The target is a lantibiotic biosynthesis protein from Lactiplantibacillus, or possibly one domain of it. The site we are looking at is mostly helical, with strands and loops alongside.

Here is the target: MAEENIIVGICGAGTILGIPEYLAMLSSRVGHVRVIATKNATQVMSETALSMVCEHVYTDDISFKGDQNHISLSRWADMMIFLPATANTIGKLANGIADTFLTTTALAFNKKKVIFPSMNNLMWENTLVQENLSKLDKFGFDVYKPIMDQTFEIASQKMRRNITIPSLTEVLKQLNETYGTSLSIK

And here is our starting design, a minibinder of 65 residues: RRFKFEGLSGEQLLQAYKENLKFYFPSLLATPEGKEFLFDRALDVVVSNGVPEDKAERVLDEALN

The predicted pose of the binder on its target:
Amino acid sequence: MAEENIIVGICGAGTILGIPEYLAMLSSRVGHVRVIATKNATQVMSETALSMVCEHVYTDDISFKGDQNHISLSRWADMMIFLPATANTIGKLANGIADTFLTTTALAFNKKKVIFPSMNNLMWENTLVQENLSKLDKFGFDVYKPIMDQTFEIASQKMRRNITIPSLTEVLKQLNETYGTSLSIK
Amino acid sequence: RRFKFEGLSGEQLLQAYKENLKFYFPSLLATPEGKEFLFDRALDVVVSNGVPEDKAERVLDEALN
């Protein structure tokens, strides 16, 4: 318990810039954190920032040739957290698509997978997204409820409703309630 | 290897930390506990990647204080 090995999958959602501080607090509470960042996530967030809050960063473009890395990573981990998870990643996971390092690792991982969705409200309300989330829940993923937020959307010049990840405190609370509290803090 | 980052040397990491920690971690920098975490982690990362410890300590102390 005190030496939990966590994979965190980071997707290119609108709240991604705040994720390093989520990872810092998580890494202070668990034994080891490794990150898989999608291509879209790395276009927004520096790998340098991630180096402060995890032990390894894997990009979504890593080749599958001789690819013991996704299998060894899957065997190393006790839990896999998607923070944030986009509609695109949720769709791939729900349908067994393994076309990236993140989705291939997730398909090979047979322990607990946890989803923190973040996306535009129109995407969230789409029946296909909701069906994919229902499939993930049926398949044993823990899908955590996002919060509703109103933000100004520059492209449309309108206030828009988005769903996003909960506060840092609430994320930690939900993980502790589900997976226990005996974490090493240094 | 505990700290493995493709394409980044310890010196490149140290320079990036000097320039960017305040941008990425404003909440942690607001508390003594958060500053200690960032200092200790940044030091461990760059030393593990070949930066001399006394240099890393000087640079990080100046960057965080």

Every structure and effect you will see is computed by comparing modelled interfaces, and none is measured. Changes are always in the binder, and each mutant is built on the running best. At first that is the starting design, which cannot be placed confidently on the target.

## Mutant 1: positions 3 and 42

The binder with asparagine in place of Phe3 and tyrosine in place of Ala42 should bind less avidly than the running best. The changes sit in a loop and the third helix, respectively. Neither design docks convincingly, so contacts cannot explain the drop.

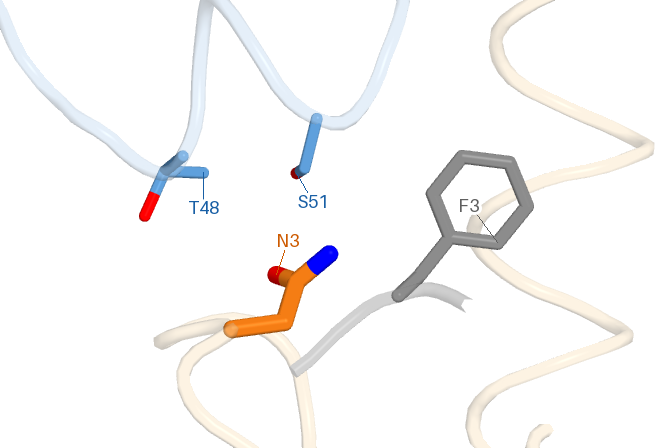
Asparagine in place of Phe3 near target Thr48 and Ser51, with the old binder overlaid on the new pose; close-ups show old side chains gray, new ones orange and target residues blue. Each close-up shows one of several predicted models, with close polar atoms joined by dashes; the text follows the consensus of the predictions, so the two can differ.

## Mutant 2: positions 5 and 28

Next come asparagine in place of Phe5 and phenylalanine in place of Leu28, and the result is predicted to be a far tighter binder. A credible pose appears. In the second helix, Phe28 rests against target Glu21, Ala24 and Met25, and its backbone hydrogen-bonds to that glutamate. Asn5, in a loop, only grazes target Glu47 and Thr48. The ring plausibly supplies a nonpolar anchor, though either change could be responsible. We carry both forward.

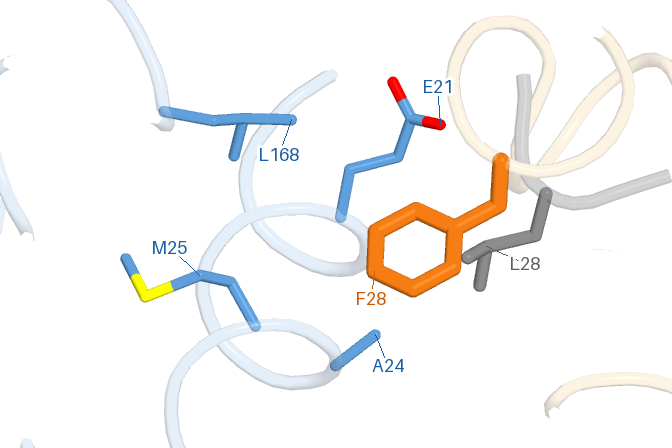
Phenylalanine in place of Leu28, with target Glu21, Ala24, Met25 and Leu168.

## Mutant 3: positions 37 and 42

With leucine in place of both Phe37 and Ala42, predicted affinity falls sharply, and the pose becomes uncertain. In the running best, these third-helix residues meet the target, Phe37 at Ala24 and Ser28, and Ala42 at Met52. Leucine may be a poor substitute for a flat ring, too bulky for alanine's spot, or both.

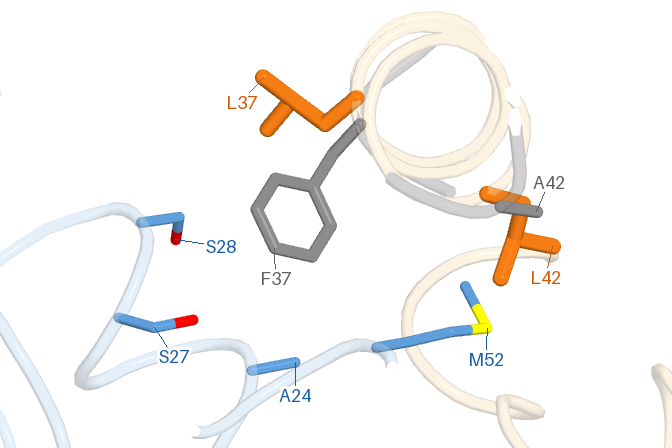
Leucine in place of Phe37 and Ala42, overlaid on the earlier pose near target Ala24, Ser28 and Met52.

## Mutant 4: positions 17 and 41

The mutant with asparagine in place of Tyr17 and tyrosine in place of Arg41 behaves in the model as a badly compromised binder, with no reliable pose. Tyr17, in the first helix, normally packs against target Thr48 and Met52 and hydrogen-bonds to Ser51 and the Thr48 backbone. Arg41, in the third, lies against target Met52 and bonds to its backbone. Asparagine may lack Tyr17's reach, but we cannot separate the changes.

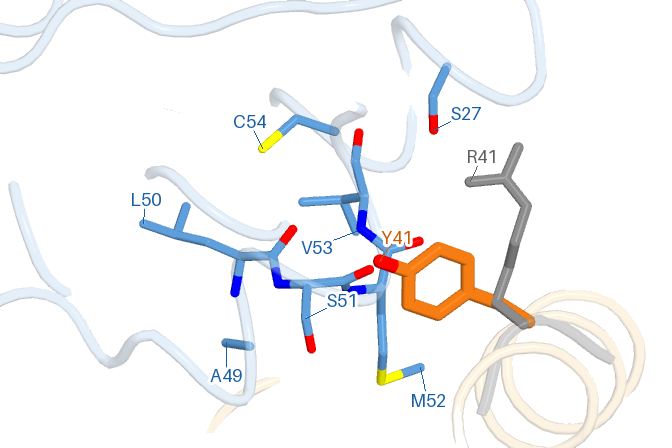
Tyrosine in place of Arg41, overlaid on the earlier pose near target Ser27, Met52 and Val53.

## Mutant 5: positions 17 and 24

With phenylalanine in place of Tyr17 and glycine in place of Tyr24, the binder should bind far less avidly. No dependable pose remains. Phenylalanine lacks Tyr17's hydrogen-bonding hydroxyl. Glycine removes the whole side chain with which Tyr24 bonds to target Ser46 and covers Thr48 and Ala49, and it may also loosen the first helix.

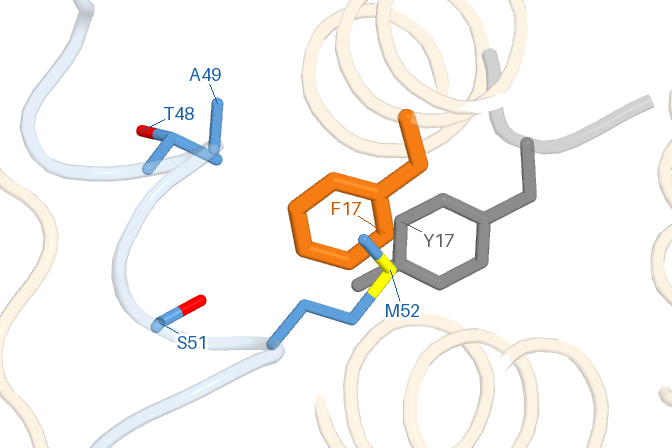
Phenylalanine in place of Tyr17, with target Thr48, Ser51 and Met52.

## Mutant 6: positions 3 and 38

Now we evaluate leucine in place of Phe3 and lysine in place of Leu38, and get a much looser predicted binder that cannot be placed confidently. Phe3 ordinarily leans on target Glu47 and Val57, while Leu38, in the third helix, meets target Met52. A charge beside that greasy methionine could be costly, as could losing the ring.

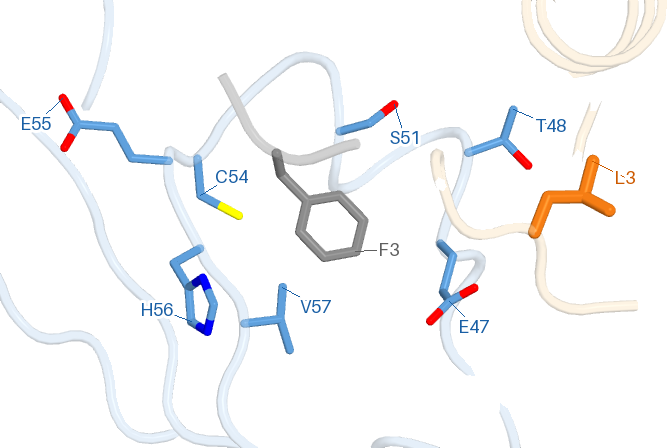
Leucine in place of Phe3, overlaid on the earlier pose near target Glu47 and Val57.

## Mutant 7: positions 21 and 24

Predicted affinity goes down with phenylalanine in place of Leu21 and asparagine in place of Tyr24, both in the first helix. Phe21 keeps leucine's contact with target Met52. Asn24 still touches target Ala49 but loses Ser46 and Thr48, suggesting that it is too short. Elsewhere, Tyr17's bond to the target backbone and Arg41's packing on target Met52 disappear.

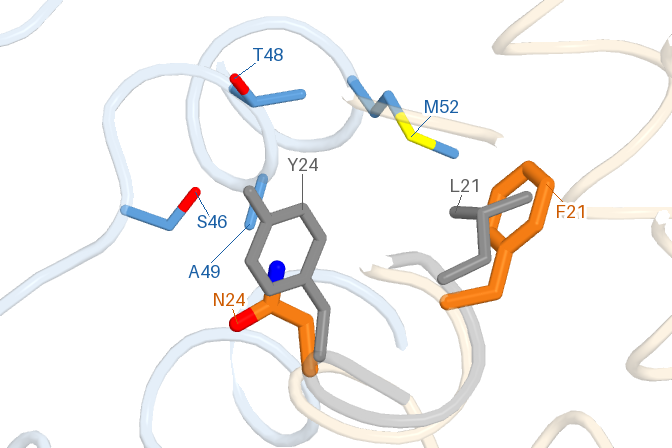
Asparagine in place of Tyr24 and phenylalanine in place of Leu21, with target Ser46, Thr48, Ala49 and Met52.

## Mutant 8: positions 13 and 38

The mutant with glutamine in place of Leu13 and lysine in place of Leu38 is modelled as a severely weakened binder, without a trustworthy pose. Leu13, in the first helix, had rested on target Thr48, so both changes make a nonpolar contact polar. Lys38 has now accompanied two large drops, which casts suspicion on it without isolating it.

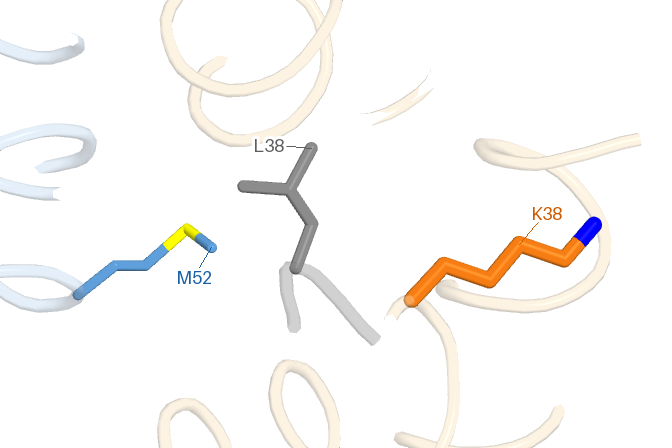
Lysine in place of Leu38, overlaid on the earlier pose beside target Met52.

## Mutant 9: positions 13 and 28

The binder with glutamine in place of Leu13 and tryptophan in place of Phe28 should bind much less avidly. Again the docking is uncertain. Tryptophan may be too large for phenylalanine's seat on target Glu21, Ala24 and Met25, but Gln13, shared with the previous mutant, could equally be the cause.

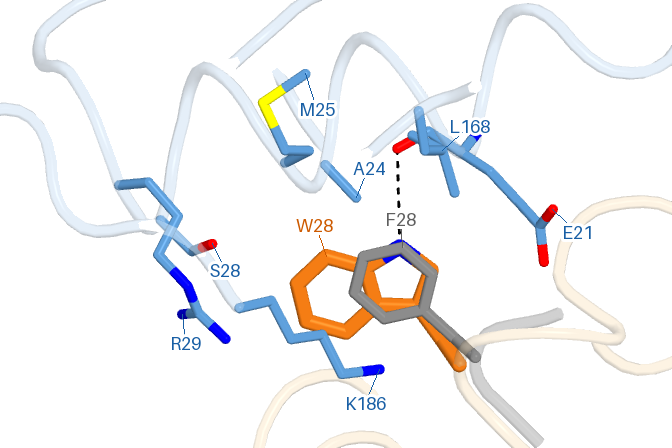
Tryptophan in place of Phe28, with target Glu21, Ala24, Met25 and Leu168.

## Mutant 10: positions 25 and 42

Here we have arginine in place of Phe25 and glycine in place of Ala42, giving a far looser predicted binder with no settled pose. From its loop, Phe25 spans target Pro20, Glu21, Ala24, Ala49, Met52 and Val53. That largely nonpolar patch probably suits a charged side chain poorly. Glycine, meanwhile, removes the methyl group that meets target Met52.

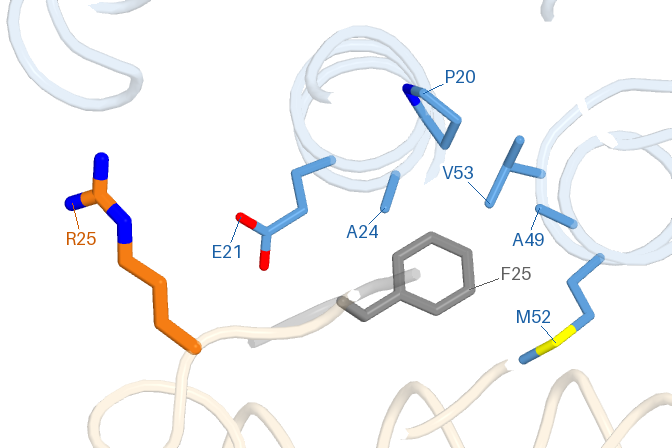
Arginine in place of Phe25, overlaid on the earlier pose near target Pro20, Ala24, Met52 and Val53.

## Mutant 11: positions 27 and 41

With asparagine in place of Ser27 and phenylalanine in place of Arg41, predicted affinity stays about the same, although the pose differs. Asn27, in the second helix, keeps serine's hydrogen bonds to target Glu21 and adds some packing. Phe41 gives up arginine's backbone bond but lies against target Pro20, Met45, Ala49 and Met52. Perhaps gains and losses cancel. We keep the running best.

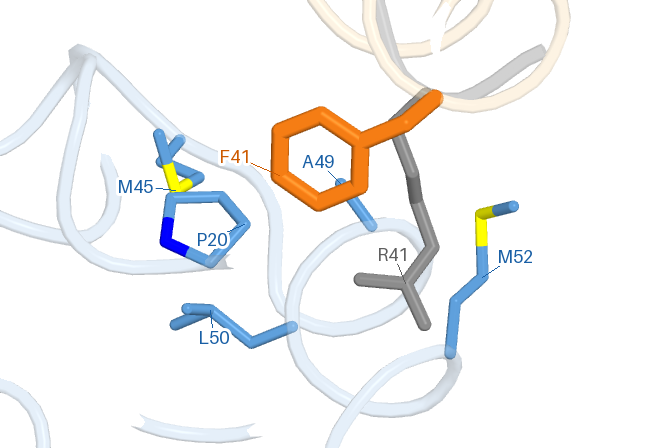
Phenylalanine in place of Arg41 near target Pro20, Met45, Ala49 and Met52, with the old binder overlaid on the new pose.

## Mutant 12: positions 8 and 42

The mutant with methionine in place of Leu8 and glycine in place of Ala42 comes out as a weaker predicted binder, in a shifted pose. In the opening loop, Met8 packs against target Thr48 and Ser51, where leucine only brushed Thr48. But Gly42 loses target Met52, Tyr17 loses its bond to the target backbone, and Phe3 slides onto target Val53, Cys54 and Glu55. The added packing apparently does not compensate.

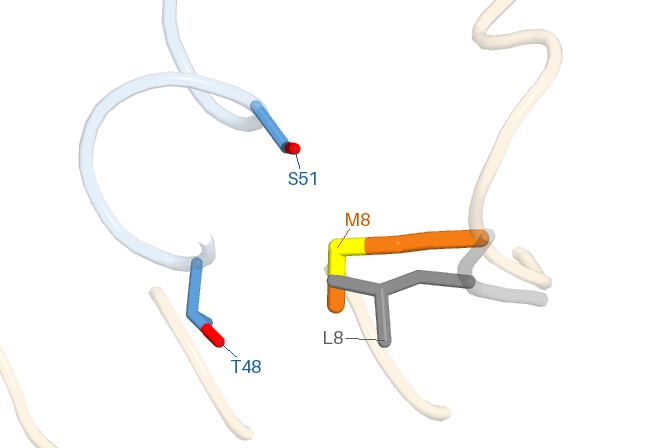
Methionine in place of Leu8 near target Thr48 and Ser51, with the old binder overlaid on the new pose.

## Mutant 13: positions 3 and 5

With threonine in place of Phe3 and tyrosine in place of Asn5, the binder should bind less avidly. Tyr5 settles against target Glu47 and Ser51, but Thr3 makes no lasting contact. Some contacts appear elsewhere, including a bond from Arg41 to the target's Cys54 backbone. These may not offset the hydrogen bonds that Tyr17 and Tyr24 lose to target Thr48 and Ser46.

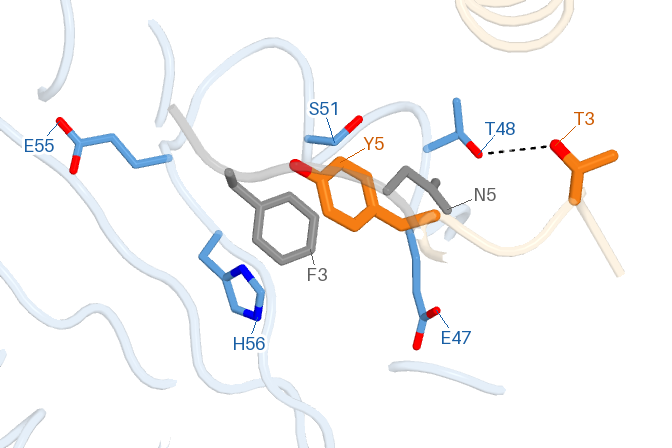
Threonine in place of Phe3 and tyrosine in place of Asn5 near target Glu47 and Ser51, with the old binder overlaid on the new pose.

## Mutant 14: positions 13 and 41

We turn to phenylalanine in place of Leu13 and lysine in place of Arg41, and the result is computed to be a much looser binder, with no convincing pose. Both changes look conservative. Still, a ring could crowd target Thr48, and lysine may not reproduce arginine's fit against target Met52.

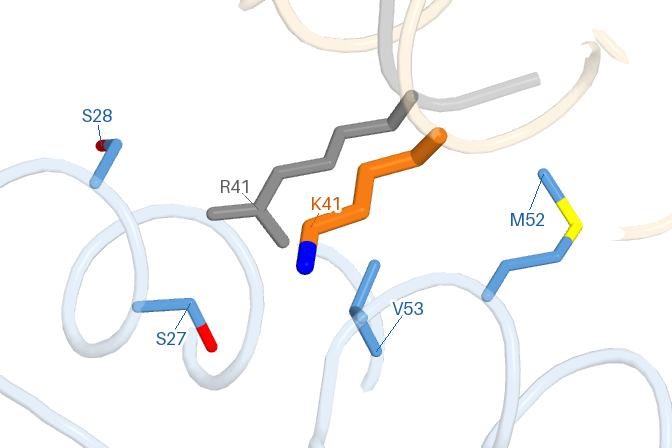
Lysine in place of Arg41, with target Ser27, Ser28, Met52 and Val53.

## Mutant 15: positions 2 and 17

Predicted affinity drops with lysine in place of Arg2 and phenylalanine in place of Tyr17. In the opening loop, Lys2 skims target Glu55 and His56, whereas arginine had no steady contact. Phe17 retains the packing on target Thr48 and Met52 but loses tyrosine's hydrogen bonds, a likely reason for the drop. The pose survives, suggesting that Gly24 contributed to mutant 5's larger loss.

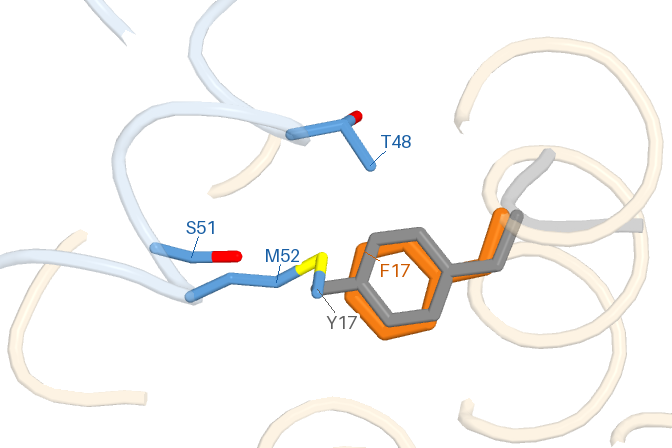
Phenylalanine in place of Tyr17, with target Thr48, Ser51 and Met52.

## Mutant 16: positions 2 and 45

The mutant with isoleucine in place of Arg2 and glutamate in place of Val45 behaves in the model as a heavily compromised binder, and its placement is uncertain. Arg2 has no regular partner, and Val45, in the third helix, only brushes target Ser51 and Met52. Those contacts hardly explain the loss, though a charge near the methionine may be unwelcome.

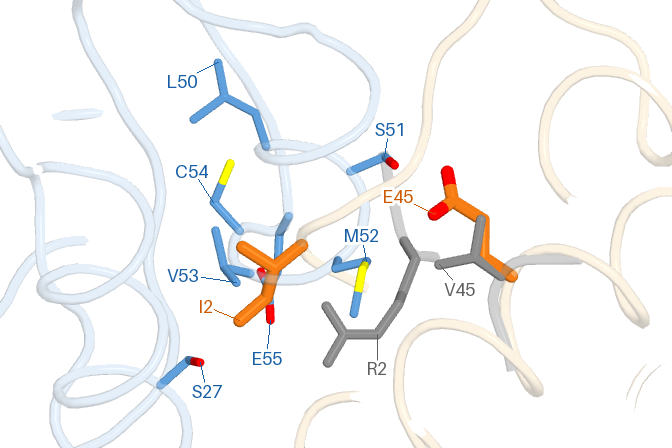
Isoleucine in place of Arg2 and glutamate in place of Val45, overlaid on the earlier pose near target Ser51, Met52 and Glu55.

## Mutant 17: positions 2 and 41

The binder with lysine in place of Arg2 and tyrosine in place of Arg41 should bind far more avidly, and we keep both changes. The pose shifts. Where arginine met target Met52, Tyr41 packs against target Ala24, Ser28 and Val53 and hydrogen-bonds to target Ser27, a mixed surface that seems suited to a ring with a hydroxyl. Lys2 touches the target only lightly.

Elsewhere, Asn5 gains bonds to the target backbone at Ser51 and Cys54, and Glu6 forms a salt bridge with target Arg34. Phe3 leaves its old partners, and Tyr17 trades the target's Thr48 backbone for that of Met52. Each change appeared earlier in a weaker predicted binder, so context matters, and neither earns the credit alone.

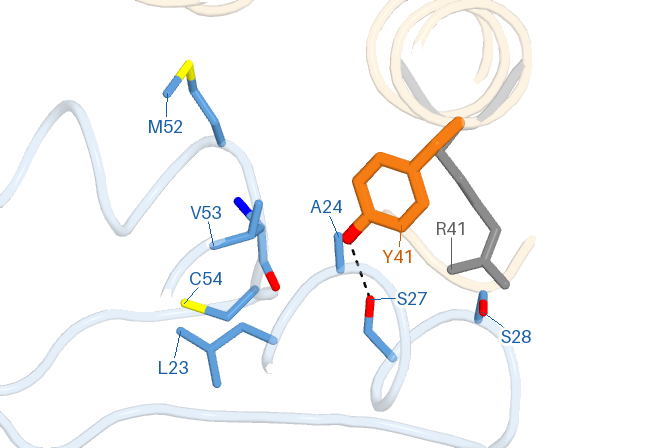
Tyrosine in place of Arg41 near target Ala24, Ser27, Ser28 and Val53, with the old binder overlaid on the new pose.

## What this target wants

Mutant 17 is the overall best, with a confidently modelled interface and far stronger predicted binding than the start. It carries Lys2, Asn5, Phe28 and Tyr41.

Here is its sequence: RKFKNEGLSGEQLLQAYKENLKFYFPSFLATPEGKEFLFDYALDVVVSNGVPEDKAERVLDEALN

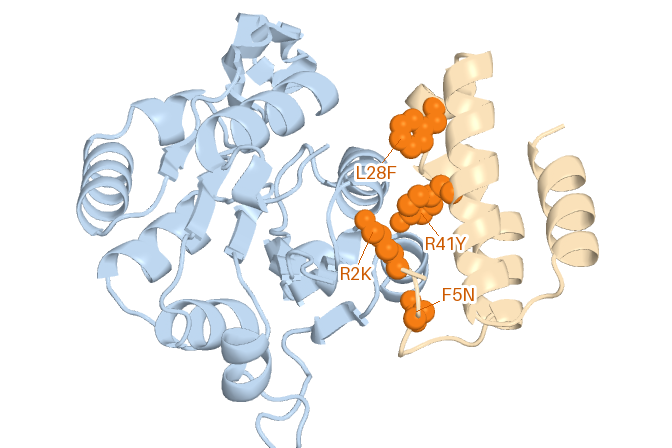
The final complex, with the target pale blue, the binder pale orange and side chains that differ from the start as orange spheres.

The predictions favor aromatic rings over the target's helical face. The binder's Phe25, Phe28, Phe37 and Tyr41 together cover the surface around target Ala24, Met25 and Val53, while Tyr24 covers target Pro20, Met45 and Ala49. Target Met52 is a hub, met by the binder's Ala16, Tyr17, Asn20 and Phe25.

They also favor well-placed polar groups: tyrosine hydroxyls at binder positions 17 and 41, a small hydrogen-bonding residue at 27 facing target Glu21, asparagine at 5 reaching the target backbone, and glutamate at 6 engaging target Arg34 and His56.

Because changes come in pairs, the warnings are tentative. The predictions argue against new charges at binder positions 25, 38 and 45, shrinking Phe3, Tyr17, Tyr24 or Phe37, enlarging Phe28, and replacing Leu13 or Ala42.